The target is the 50S ribosomal protein L22 from unclassified Mycoplasmatales: MESIIIKSSQIAISPQKLNLVAEIVRSTKEKGLYHSLKILSFLPKKGGRILFKLLQGVTKSLEKQKIENVYLRKIEINQGKVQKNIMYRAKGRADKIRKRYSLVKLYLTYA

The starting binder is an antibody Fv: VH: EVQLVESGGGLVQPGGSLRLSCAASGFTSSRTIEHWVRQAPGKGLEWVAEFGSNYDTAYYADSVKGRFTISADTSKNTAYLQMNSLRAEDTAVYYCARLVPPRGLLDGDFYIEYWGQGTLVTVSS VL: DIQMTQSPSSLSASVGDRVTITCRASQSIYDDLAWYQQKPGKAPKLLIYSASKLESGVPSRFSGSRSGTDFTLTISSLQPEDFATYYCQQYLSEYYTFGQGTKVEIK

This is the structural model for those sequences.
Amino acid sequence: MESIIIKSSQIAISPQKLNLVAEIVRSTKEKGLYHSLKILSFLPKKGGRILFKLLQGVTKSLEKQKIENVYLRKIEINQGKVQKNIMYRAKGRADKIRKRYSLVKLYLTYA
Amino acid sequence: EVQLVESGGGLVQPGGSLRLSCAASGFTSSRTIEHWVRQAPGKGLEWVAEFGSNYDTAYYADSVKGRFTISADTSKNTAYLQMNSLRAEDTAVYYCARLVPPRGLLDGDFYIEYWGQGTLVTVSS
Amino acid sequence: DIQMTQSPSSLSASVGDRVTITCRASQSIYDDLAWYQQKPGKAPKLLIYSASKLESGVPSRFSGSRSGTDFTLTISSLQPEDFATYYCQQYLSEYYTFGQGTKVEIK
């Protein structure tokens, strides 16, 4: 059994939004990493581009391996930091707005 | 009406270079994947290279890796194949081809759907 | 790389015959297989995608099927215009590989 875990840094997208895109990839992950990259490359959503760049970076780190033999087994999306910002409102009032970040773990295996 | 038209083929000496062009028209999608497929005289089809306008990584067959470079100019709707260090075994009709997957969240079915008419490259002393 | 082993390399048949061409993938490619027809001097033309789905404008006498890693193109009643070479092609991996081709000749 050989597996690789890739962890992302803080990603500026809410876990809810990113998970919607990840679910598309999860539904087809058995076809391998190349297939996942193509699906993500055609998605018009911000989360699609984010996951695409993460997975593309993984293919570069696997330069000794043909990606046709690499399978994405699991995508975990967890909440990262929560950044509290101030949004200006009328009459000098300010609201605290929360910006949620995501942490991604990718679980890969060789076939 | 969808069309792919190749140009730039010709006779070249071993070790020489050629650049093939593939002009596309009639496509409604801005996101396409360009392919080059070649066929040596009397032989079968051989996939050569892939480039997607929506990502910056190209893939190449082992037989051409390091010698051929695929690229695209989306403003001109044109794909290119730069062929360097040409060898006699590179003699073939070169087809450009395109994959335009269905819109939305469908099965992600990535077959080659559209083909050009081909341009002949002859590598001979 | 995923190899596609196509058979037979050639066959001769009469108009009206049922013709069967097979491709075997060296590993699972799911339904990510296309069949192309190529007539002499012409570019390939897509017949079948997703192993069994008929491309628009292709006659219904063409059909495709899959059993595991074995794929079959069938022409139920061969016509004179079906004289051509047929190729299977996998599109699962980053290296799109073709079978060797099957030349169909009319007796």
């Amino acid at each position: 059994m050989e597996s690789i875990i890739i962890k992302s840094s803080q990603i500026a997208i809410s876990p809810q939004k990113l998970n919607l895109v990840a679910e598309i990839v999860r539904s087809t992950k058995e076809k391998g990493l190349y297939h996942s990259l193509k699906i993500l490359s055609f998605l018009p959503k911000k989360g699609g581009r984010i996951l695409f760049k993460l997975l593309q970076g993984v293919t570069k780190s696997l330069e000794k391996q043909k990606i046709e033999n690499v399978y994405l087994r699991k995508i975990e999306i967890n909440q990262g930091k929560v950044q509290k910002n101030i949004m200006y409102r009328a009459k000098g009032r300010a609201d605290k707005i929360r910006k949620r970040y995501s942490l991604v773990k990718l679980y890969l295996t060789y076939a | 009406e969808v069309q792919l038209v190749e140009s730039g083929g010709g006779l070249v000496q071993p070790g020489g270079s050629l650049r093939l062009s593939c002009a596309a028209s009639g496509f409604t999608s801005s996101r396409t994947i360009e392919h080059w497929v070649r066929q040596a005289p009397g032989k079968g089809l051989e996939w050569v290279a892939e480039f997607g306008s929506n990502y910056d990584t190209a893939y190449y067959a082992d037989s051409v890796k390091g010698r051929f470079t695929i690229s695209a100019d989306t403003s001109k709707n044109t794909a290119y194949l730069q062929m360097n260090s040409l060898r006699a075994e590179d003699t073939a009709v070169y087809y450009c081809a395109r994959l335009v997957p269905p819109r939305g969240l469908l099965d992600g079915d990535f077959y080659i759907e559209y083909w050009g008419q081909g341009t002949l490259v002859t590598v001979s002393s | 790389d995923i190899q596609m082993t196509q058979s037979p390399s050639s066959l001769s048949a009469s108009v009206g015959d049922r013709v069967t061409i097979t491709c075997r993938a060296s590993q699972s490619i799911y339904d990510d297989l296309a069949w192309y027809q190529q007539k002499p001097g012409k570019a390939p033309k897509l017949l079948i995608y997703s192993a069994s789905k008929l491309e628009s404008g292709v006659p219904s006498r063409f059909s495709g099927s899959r059993s595991g890693t074995d794929f079959t193109l069938t022409i139920s009643s061969l016509q004179p215009e079906d004289f051509a070479t047929y190729y299977c092609q996998q599109y699962l991996s980053e290296y799109y590989t073709f079978g060797q081709g099957t030349k169909v000749e009319i007796k």

Numbering runs sequentially along each chain and follows no antibody scheme. Binder residues are always marked heavy or light, and all others belong to the target. Every structure and ranking here is a model's prediction, and none comes from an experiment.

The site is mostly helical. At its centre, Y34 and K38 meet heavy E50 and light Y96, while I39 and F42 offer a hydrophobic patch to CDR-H3. On one side, CDR-H2 lies over S41, F52 and Q56. On the other, the light chain meets E30, K31 and the loop from K66 to N69. Each variant is built on the working design, the best so far, which is initially this Fv.

We begin with heavy T57N, which replaces a CDR-H2 threonine that hydrogen bonds to Q56. The variant ranks about the same and is not kept. The asparagine only grazes Q56, and heavy D56 also loses its bond to that residue. The backbone of heavy Y55 picks one up, which may compensate.

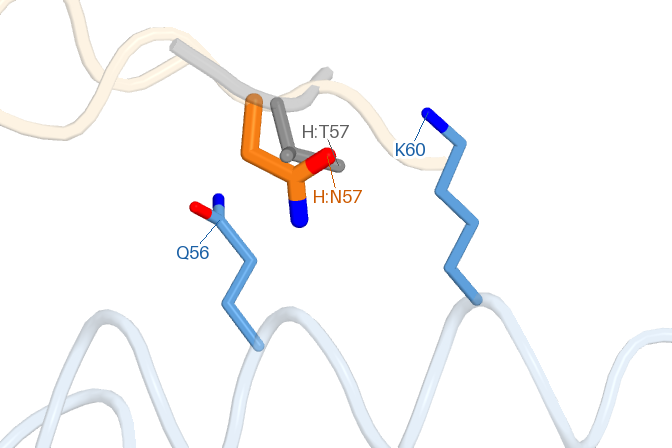
Heavy T57N beside Q56 and K60, with the old side chain gray, the new one orange and target residues blue. Each close-up shows one of several predicted models, with close polar atoms joined by dashes; the description keeps to bonds found in a majority of the models.

Next come heavy Y59R, heavy G108S and light Y30F together. Heavy Y59 rests on Y34 and I67, heavy G108 brushes H35, and light Y30 lies against E30 and K31, bonding to the E30 backbone. This combination ranks worse and is dropped. The serine reaches I39, but the arginine loses I67 and the phenylalanine has no hydroxyl for the backbone bond. Either loss could matter, and the mutations cannot be judged separately.

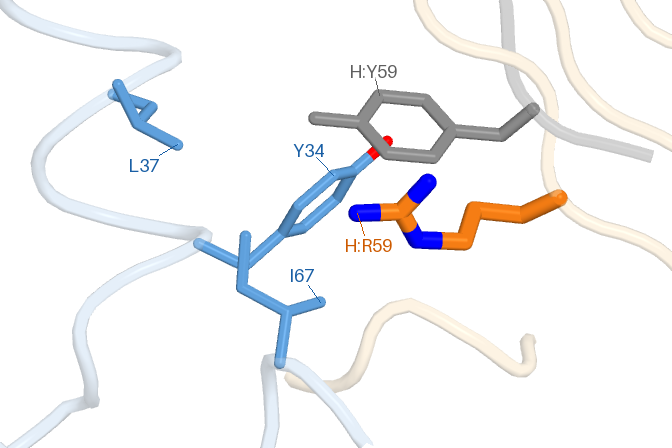
Heavy Y59R with target Y34, L37 and I67.

Heavy E50Y puts an aromatic ring in place of the CDR-H2 glutamate that hydrogen bonds to Y34 and forms a salt bridge with K38. It ranks worse, so the glutamate stays. The binder is modelled in a different pose, with the tyrosine against P44 and bonded to its backbone. A bulky neutral ring cannot balance a lysine's charge, and the shift suggests that the glutamate helps set the binder's orientation.

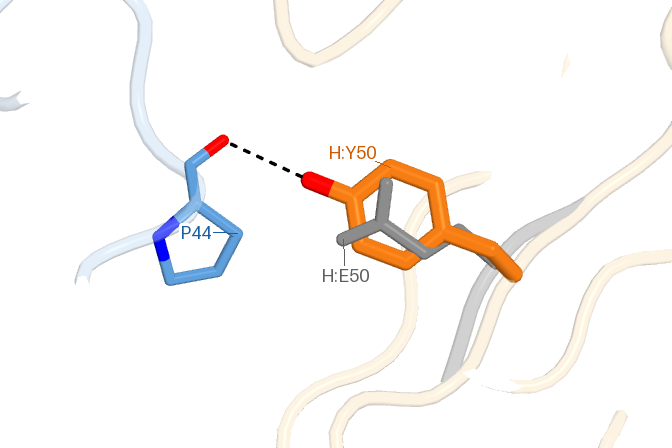
Heavy E50Y near target P44, with the old binder overlaid on the new pose.

Heavy T57I swaps the hydroxyl that bonds to Q56 for hydrocarbon. The ranking hardly moves, and the threonine is retained. The isoleucine makes only glancing contact with Q56, and heavy D56 again loses its bond. With both polar and nonpolar replacements tolerated, these bonds to Q56 probably contribute little.

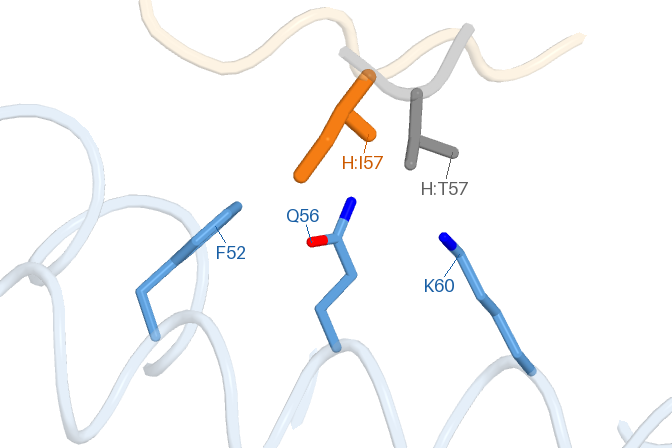
Heavy T57I with target F52, Q56 and K60.

Heavy Y55F, heavy F110Y and light D32W alter three loops at once. Heavy Y55 sits on S41 and F52, heavy F110 nestles among H35, K38, I39 and F42, and light D32 pairs with the charge of K31. The result ranks far worse and is discarded. No reliable pose emerges, so there are no new contacts to read. A hydroxyl in a hydrophobic patch, or a large indole replacing a salt bridge, would be a plausible cause.

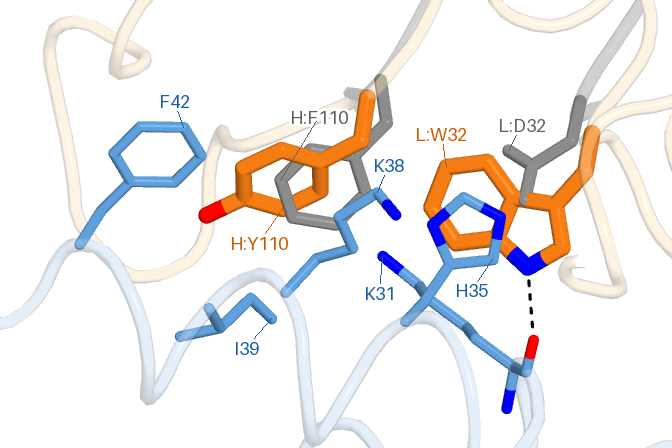
Heavy F110Y and light D32W with target K31, H35, K38, I39 and F42.

Heavy N54R changes a CDR-H2 asparagine that touches S41 and F42 and bonds to the S41 backbone. This variant ranks better and becomes the working design. The arginine bonds to the backbone of L43, while heavy Y55 gains contact with R49 and heavy P102 with F42. Its length and hydrogen bond donors probably suit the exposed carbonyls where the helix ends.

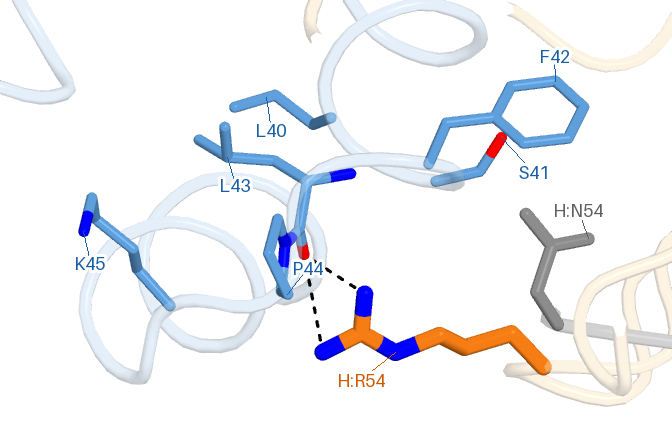
Heavy N54R along the target stretch from L40 to K45.

Heavy Y55D is then paired with heavy G108Q. The tyrosine now spreads over S41, R49, F52 and K53, whereas the CDR-H3 glycine only skims K31 and H35. The pair ranks far worse, and neither is kept. The aspartate forms a salt bridge with R49 and still touches F52, and the glutamine reaches I39. A new charge pair may be poor compensation for a ring's broad packing, though the glutamine could share the blame.

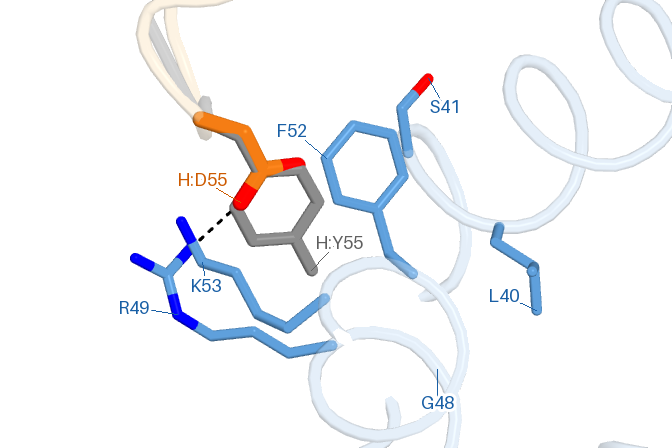
Heavy Y55D with target S41, R49, F52 and K53.

Another variant combines heavy G104D and heavy L106R in CDR-H3 with light L92R in CDR-L3. Heavy G104 has no stable contact, heavy L106 lies on I24 and I39, and light L92 leans on K31. It ranks better, and all three mutations enter the working design. Light R92 hydrogen bonds to Y71 and to the backbones of K31 and E68. Heavy D104 stays clear of the target, heavy R106 only brushes it, and heavy L105 gains contact with F42. The bonds from light R92 are the likeliest explanation, although that mutation is not tested alone.

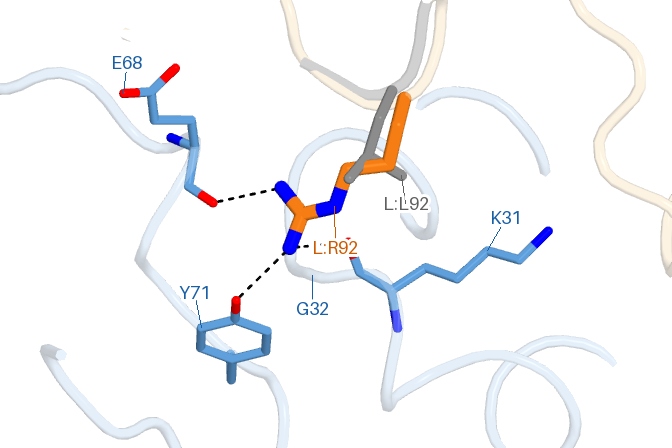
Light L92R with target K31, G32, E68 and Y71.

Heavy E50L, heavy Y55N and light Y96F follow. They replace, respectively, the partner of Y34 and K38, the ring covering S41, R49, F52 and K53, and a CDR-L3 tyrosine resting on Y34. Ranking far worse, the variant is set aside. The binder cannot be placed with confidence, perhaps because it gives up the central salt bridge and a broad aromatic contact at once.

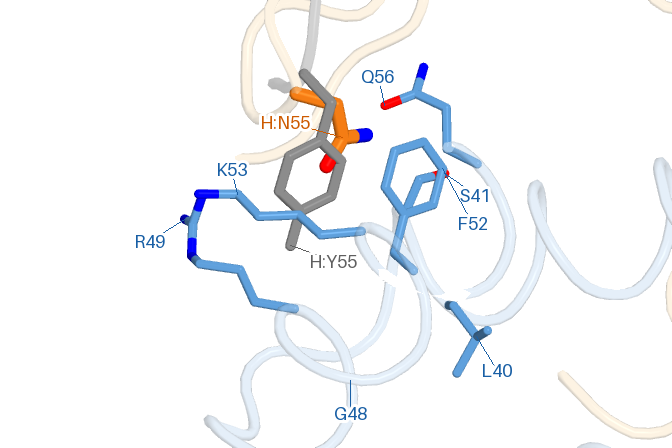
Heavy Y55N with target S41, R49, F52, K53 and Q56.

Heavy G108K comes with light Y96F. The glycine scarcely reaches H35, and the tyrosine lies against Y34. Together they rank worse and are not adopted. The lysine settles on T28 and K31 and the phenylalanine keeps Y34, but heavy Y59 loses I67 and light E94 loses its bond to the E68 backbone. The cost may lie in that looser hold on the loop, or in placing a positive charge beside K31.

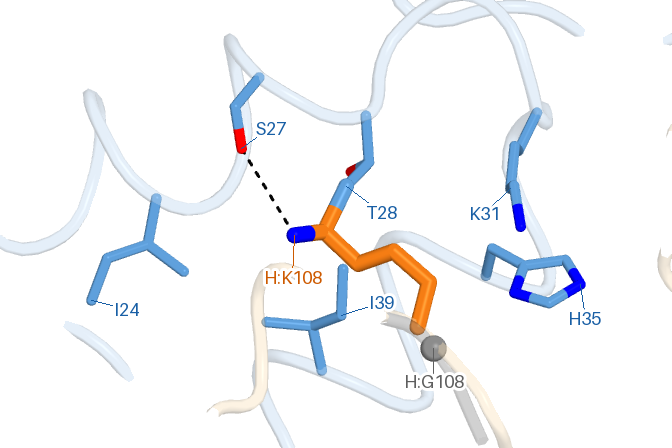
Heavy G108K with target T28, K31, H35 and I39.

Now consider heavy Y55F, heavy P101Y and light Y30S. Heavy Y55 covers its patch around F52, heavy P101 in CDR-H3 touches F42, and light Y30 in CDR-L1 contacts E30 and K31. The ranking is worse, leaving the working design unchanged. Heavy F55 loses K53, heavy Y101 still touches just F42, and light S30 lets go of E30. Light R92 also loses its bond to the E68 backbone. Small losses may add up here, but the contacts identify no single cause.

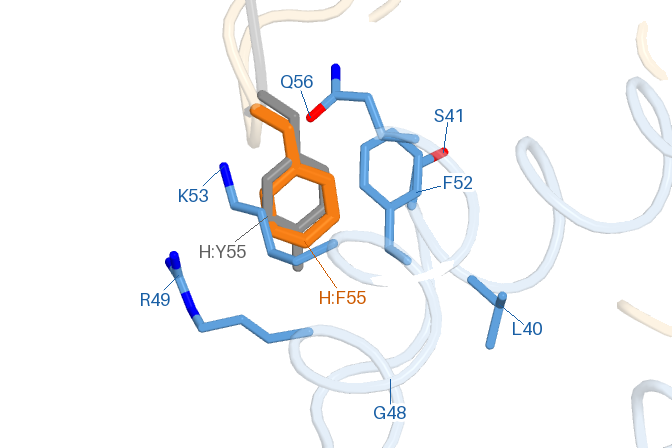
Heavy Y55F with target S41, R49, F52 and K53.

Heavy F110S and light Y96F change the CDR-H3 ring lodged among H35, K38, I39 and F42, and the tyrosine on Y34. This variant ranks far worse and is rejected. The serine keeps only K38, while light F96 still meets Y34. Light Y96F accompanied a smaller drop when paired with heavy G108K, so the lost packing at heavy 110 is the stronger suspect.

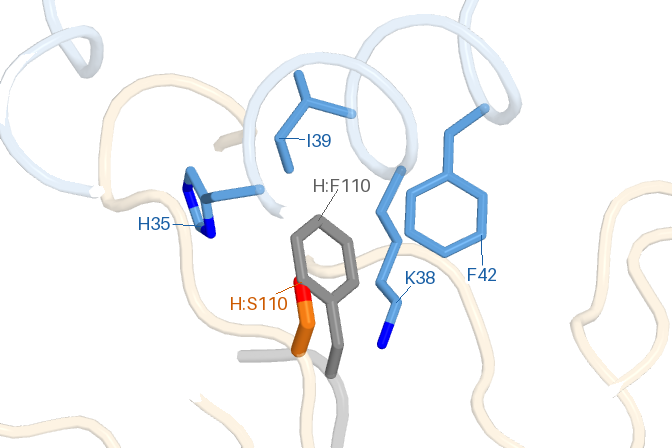
Heavy F110S with target H35, K38, I39 and F42.

Heavy G52L adds a side chain at a CDR-H2 position with no lasting target contact. It ranks worse, and the glycine remains. The leucine does reach target F52, but a salt bridge from heavy D62 to K66 disappears, as does the packing of light Y30 against E30. The added bulk may strain the loop or nudge the whole binder, costing contacts far away.

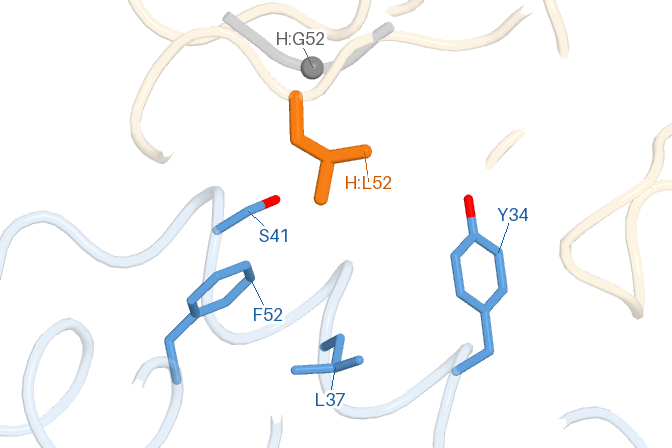
Heavy G52L with target Y34, L37, S41 and F52.

Heavy E50R reverses the charge facing Y34 and K38, while light Y96T removes the ring beside Y34. The two rank far worse and go no further. The prediction settles on no dependable pose. Repulsion from K38 is a reasonable guess, and the loss of the acid is shared with the tyrosine and leucine variants at heavy 50, which also fail to hold the original pose.

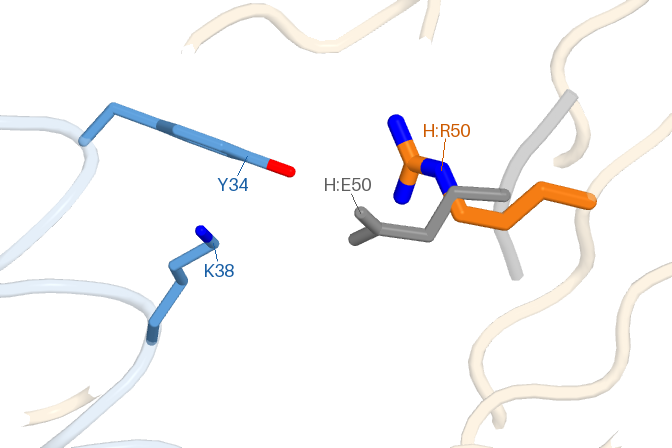
Heavy E50R with target Y34 and K38.

Light E94R reverses a charge in CDR-L3. The glutamate lies against Y34, I67 and E68 and bonds to the backbones of the latter two, though it sits close to the negative charge of E68. The mutation ranks worse and is left out. The arginine retains only Y34, and heavy Y59 loses I67. The backbone bonds and close fit apparently outweigh any repulsion between the acids.

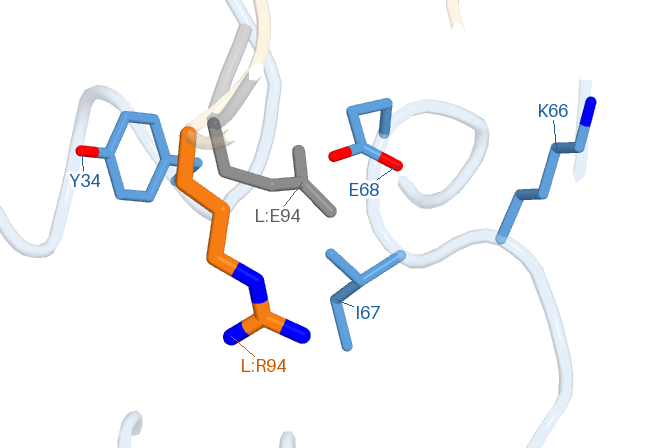
Light E94R with target Y34, K66, I67 and E68.

Heavy F110L, light D32Q and light Y95G replace the ring on the central helix, the salt bridge partner of K31 and a tyrosine resting on K66. The variant ranks about level with the working design, which stays as it is. The leucine preserves contact with H35, K38, I39 and F42, suggesting that hydrophobic bulk matters more here than aromaticity. The glycine leaves K66, and the glutamine still touches K31, whose new salt bridge with heavy D109 may stand in for the old one.

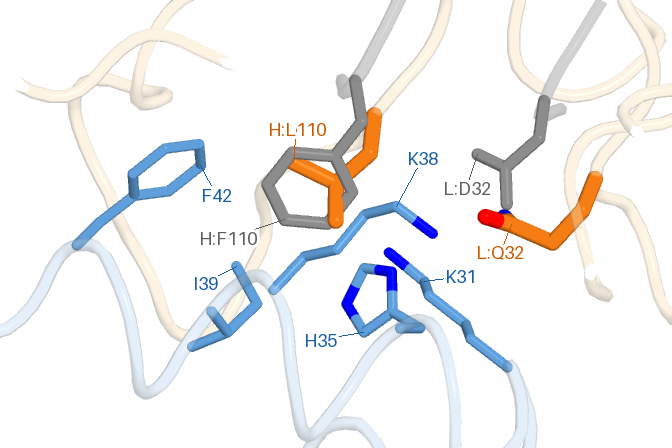
Heavy F110L and light D32Q with target K31, H35, K38, I39 and F42.

Heavy G108A is combined with light Y30S. The glycine lightly touches H35, and the tyrosine lies on E30 and K31 with a bond to the E30 backbone. This pair ranks better, and both are carried forward. The alanine grazes K31 and H35, and the serine grazes K31. Elsewhere, light Q27 bonds to N69, and heavy R54 trades a backbone bond to S41 for packing against it. These contacts do not clearly explain the gain. Alanine might steady CDR-H3 without crowding it, but its effect cannot be separated from the serine's.

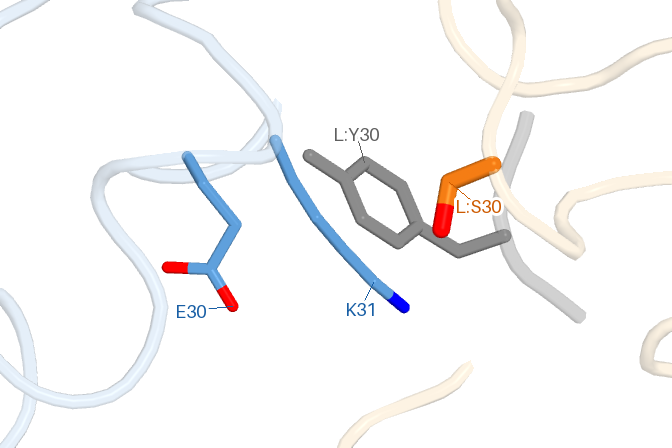
Light Y30S with target E30 and K31.

The best design overall carries heavy N54R, heavy G104D, heavy L106R, heavy G108A, light Y30S and light L92R. It ranks far better than the start, and its interface is predicted with confidence.

Its sequence is: VH: EVQLVESGGGLVQPGGSLRLSCAASGFTSSRTIEHWVRQAPGKGLEWVAEFGSRYDTAYYADSVKGRFTISADTSKNTAYLQMNSLRAEDTAVYYCARLVPPRDLRDADFYIEYWGQGTLVTVSS VL: DIQMTQSPSSLSASVGDRVTITCRASQSISDDLAWYQQKPGKAPKLLIYSASKLESGVPSRFSGSRSGTDFTLTISSLQPEDFATYYCQQYRSEYYTFGQGTKVEIK

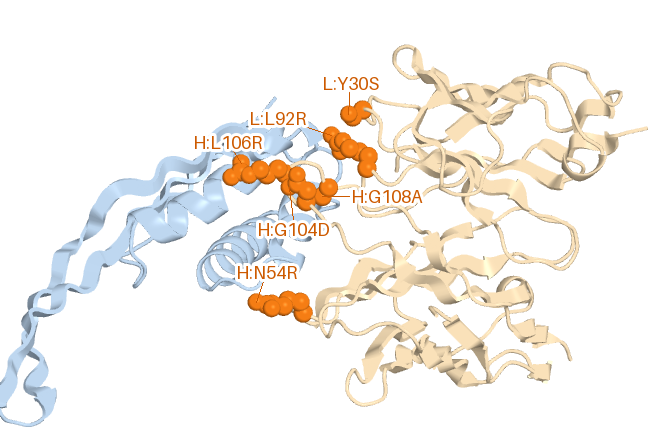
The final complex, with the target pale blue, the binder pale orange and side chains that differ from the start shown as orange spheres.

Against this target, the predictions favor an acid at heavy 50 to meet Y34 and K38, and a sizeable nonpolar side chain at heavy 110, phenylalanine or apparently leucine, against H35, K38, I39 and F42. They also favor keeping tyrosine at heavy 55, over F52, and at light 96, beside Y34, although those positions change only in combinations. Toward the edges they favor hydrogen bonds to the target's backbone: arginine at heavy 54 for L43, glutamate at light 94 for I67 and E68, and probably arginine at light 92 for K31 and E68. Heavy 57 tolerates change, and light 30 can do without its ring, at least alongside heavy G108A.

The same predictions argue against removing the charge at heavy 50, reversing it at light 94, putting small polar residues at heavy 55 or heavy 110, and adding bulk at heavy 52. More tentatively, they disfavor anything larger than alanine at heavy 108. A new contact is not expected to improve binding if it costs the central charge pair, the hydrophobic packing or the hold on the I67 and E68 backbone.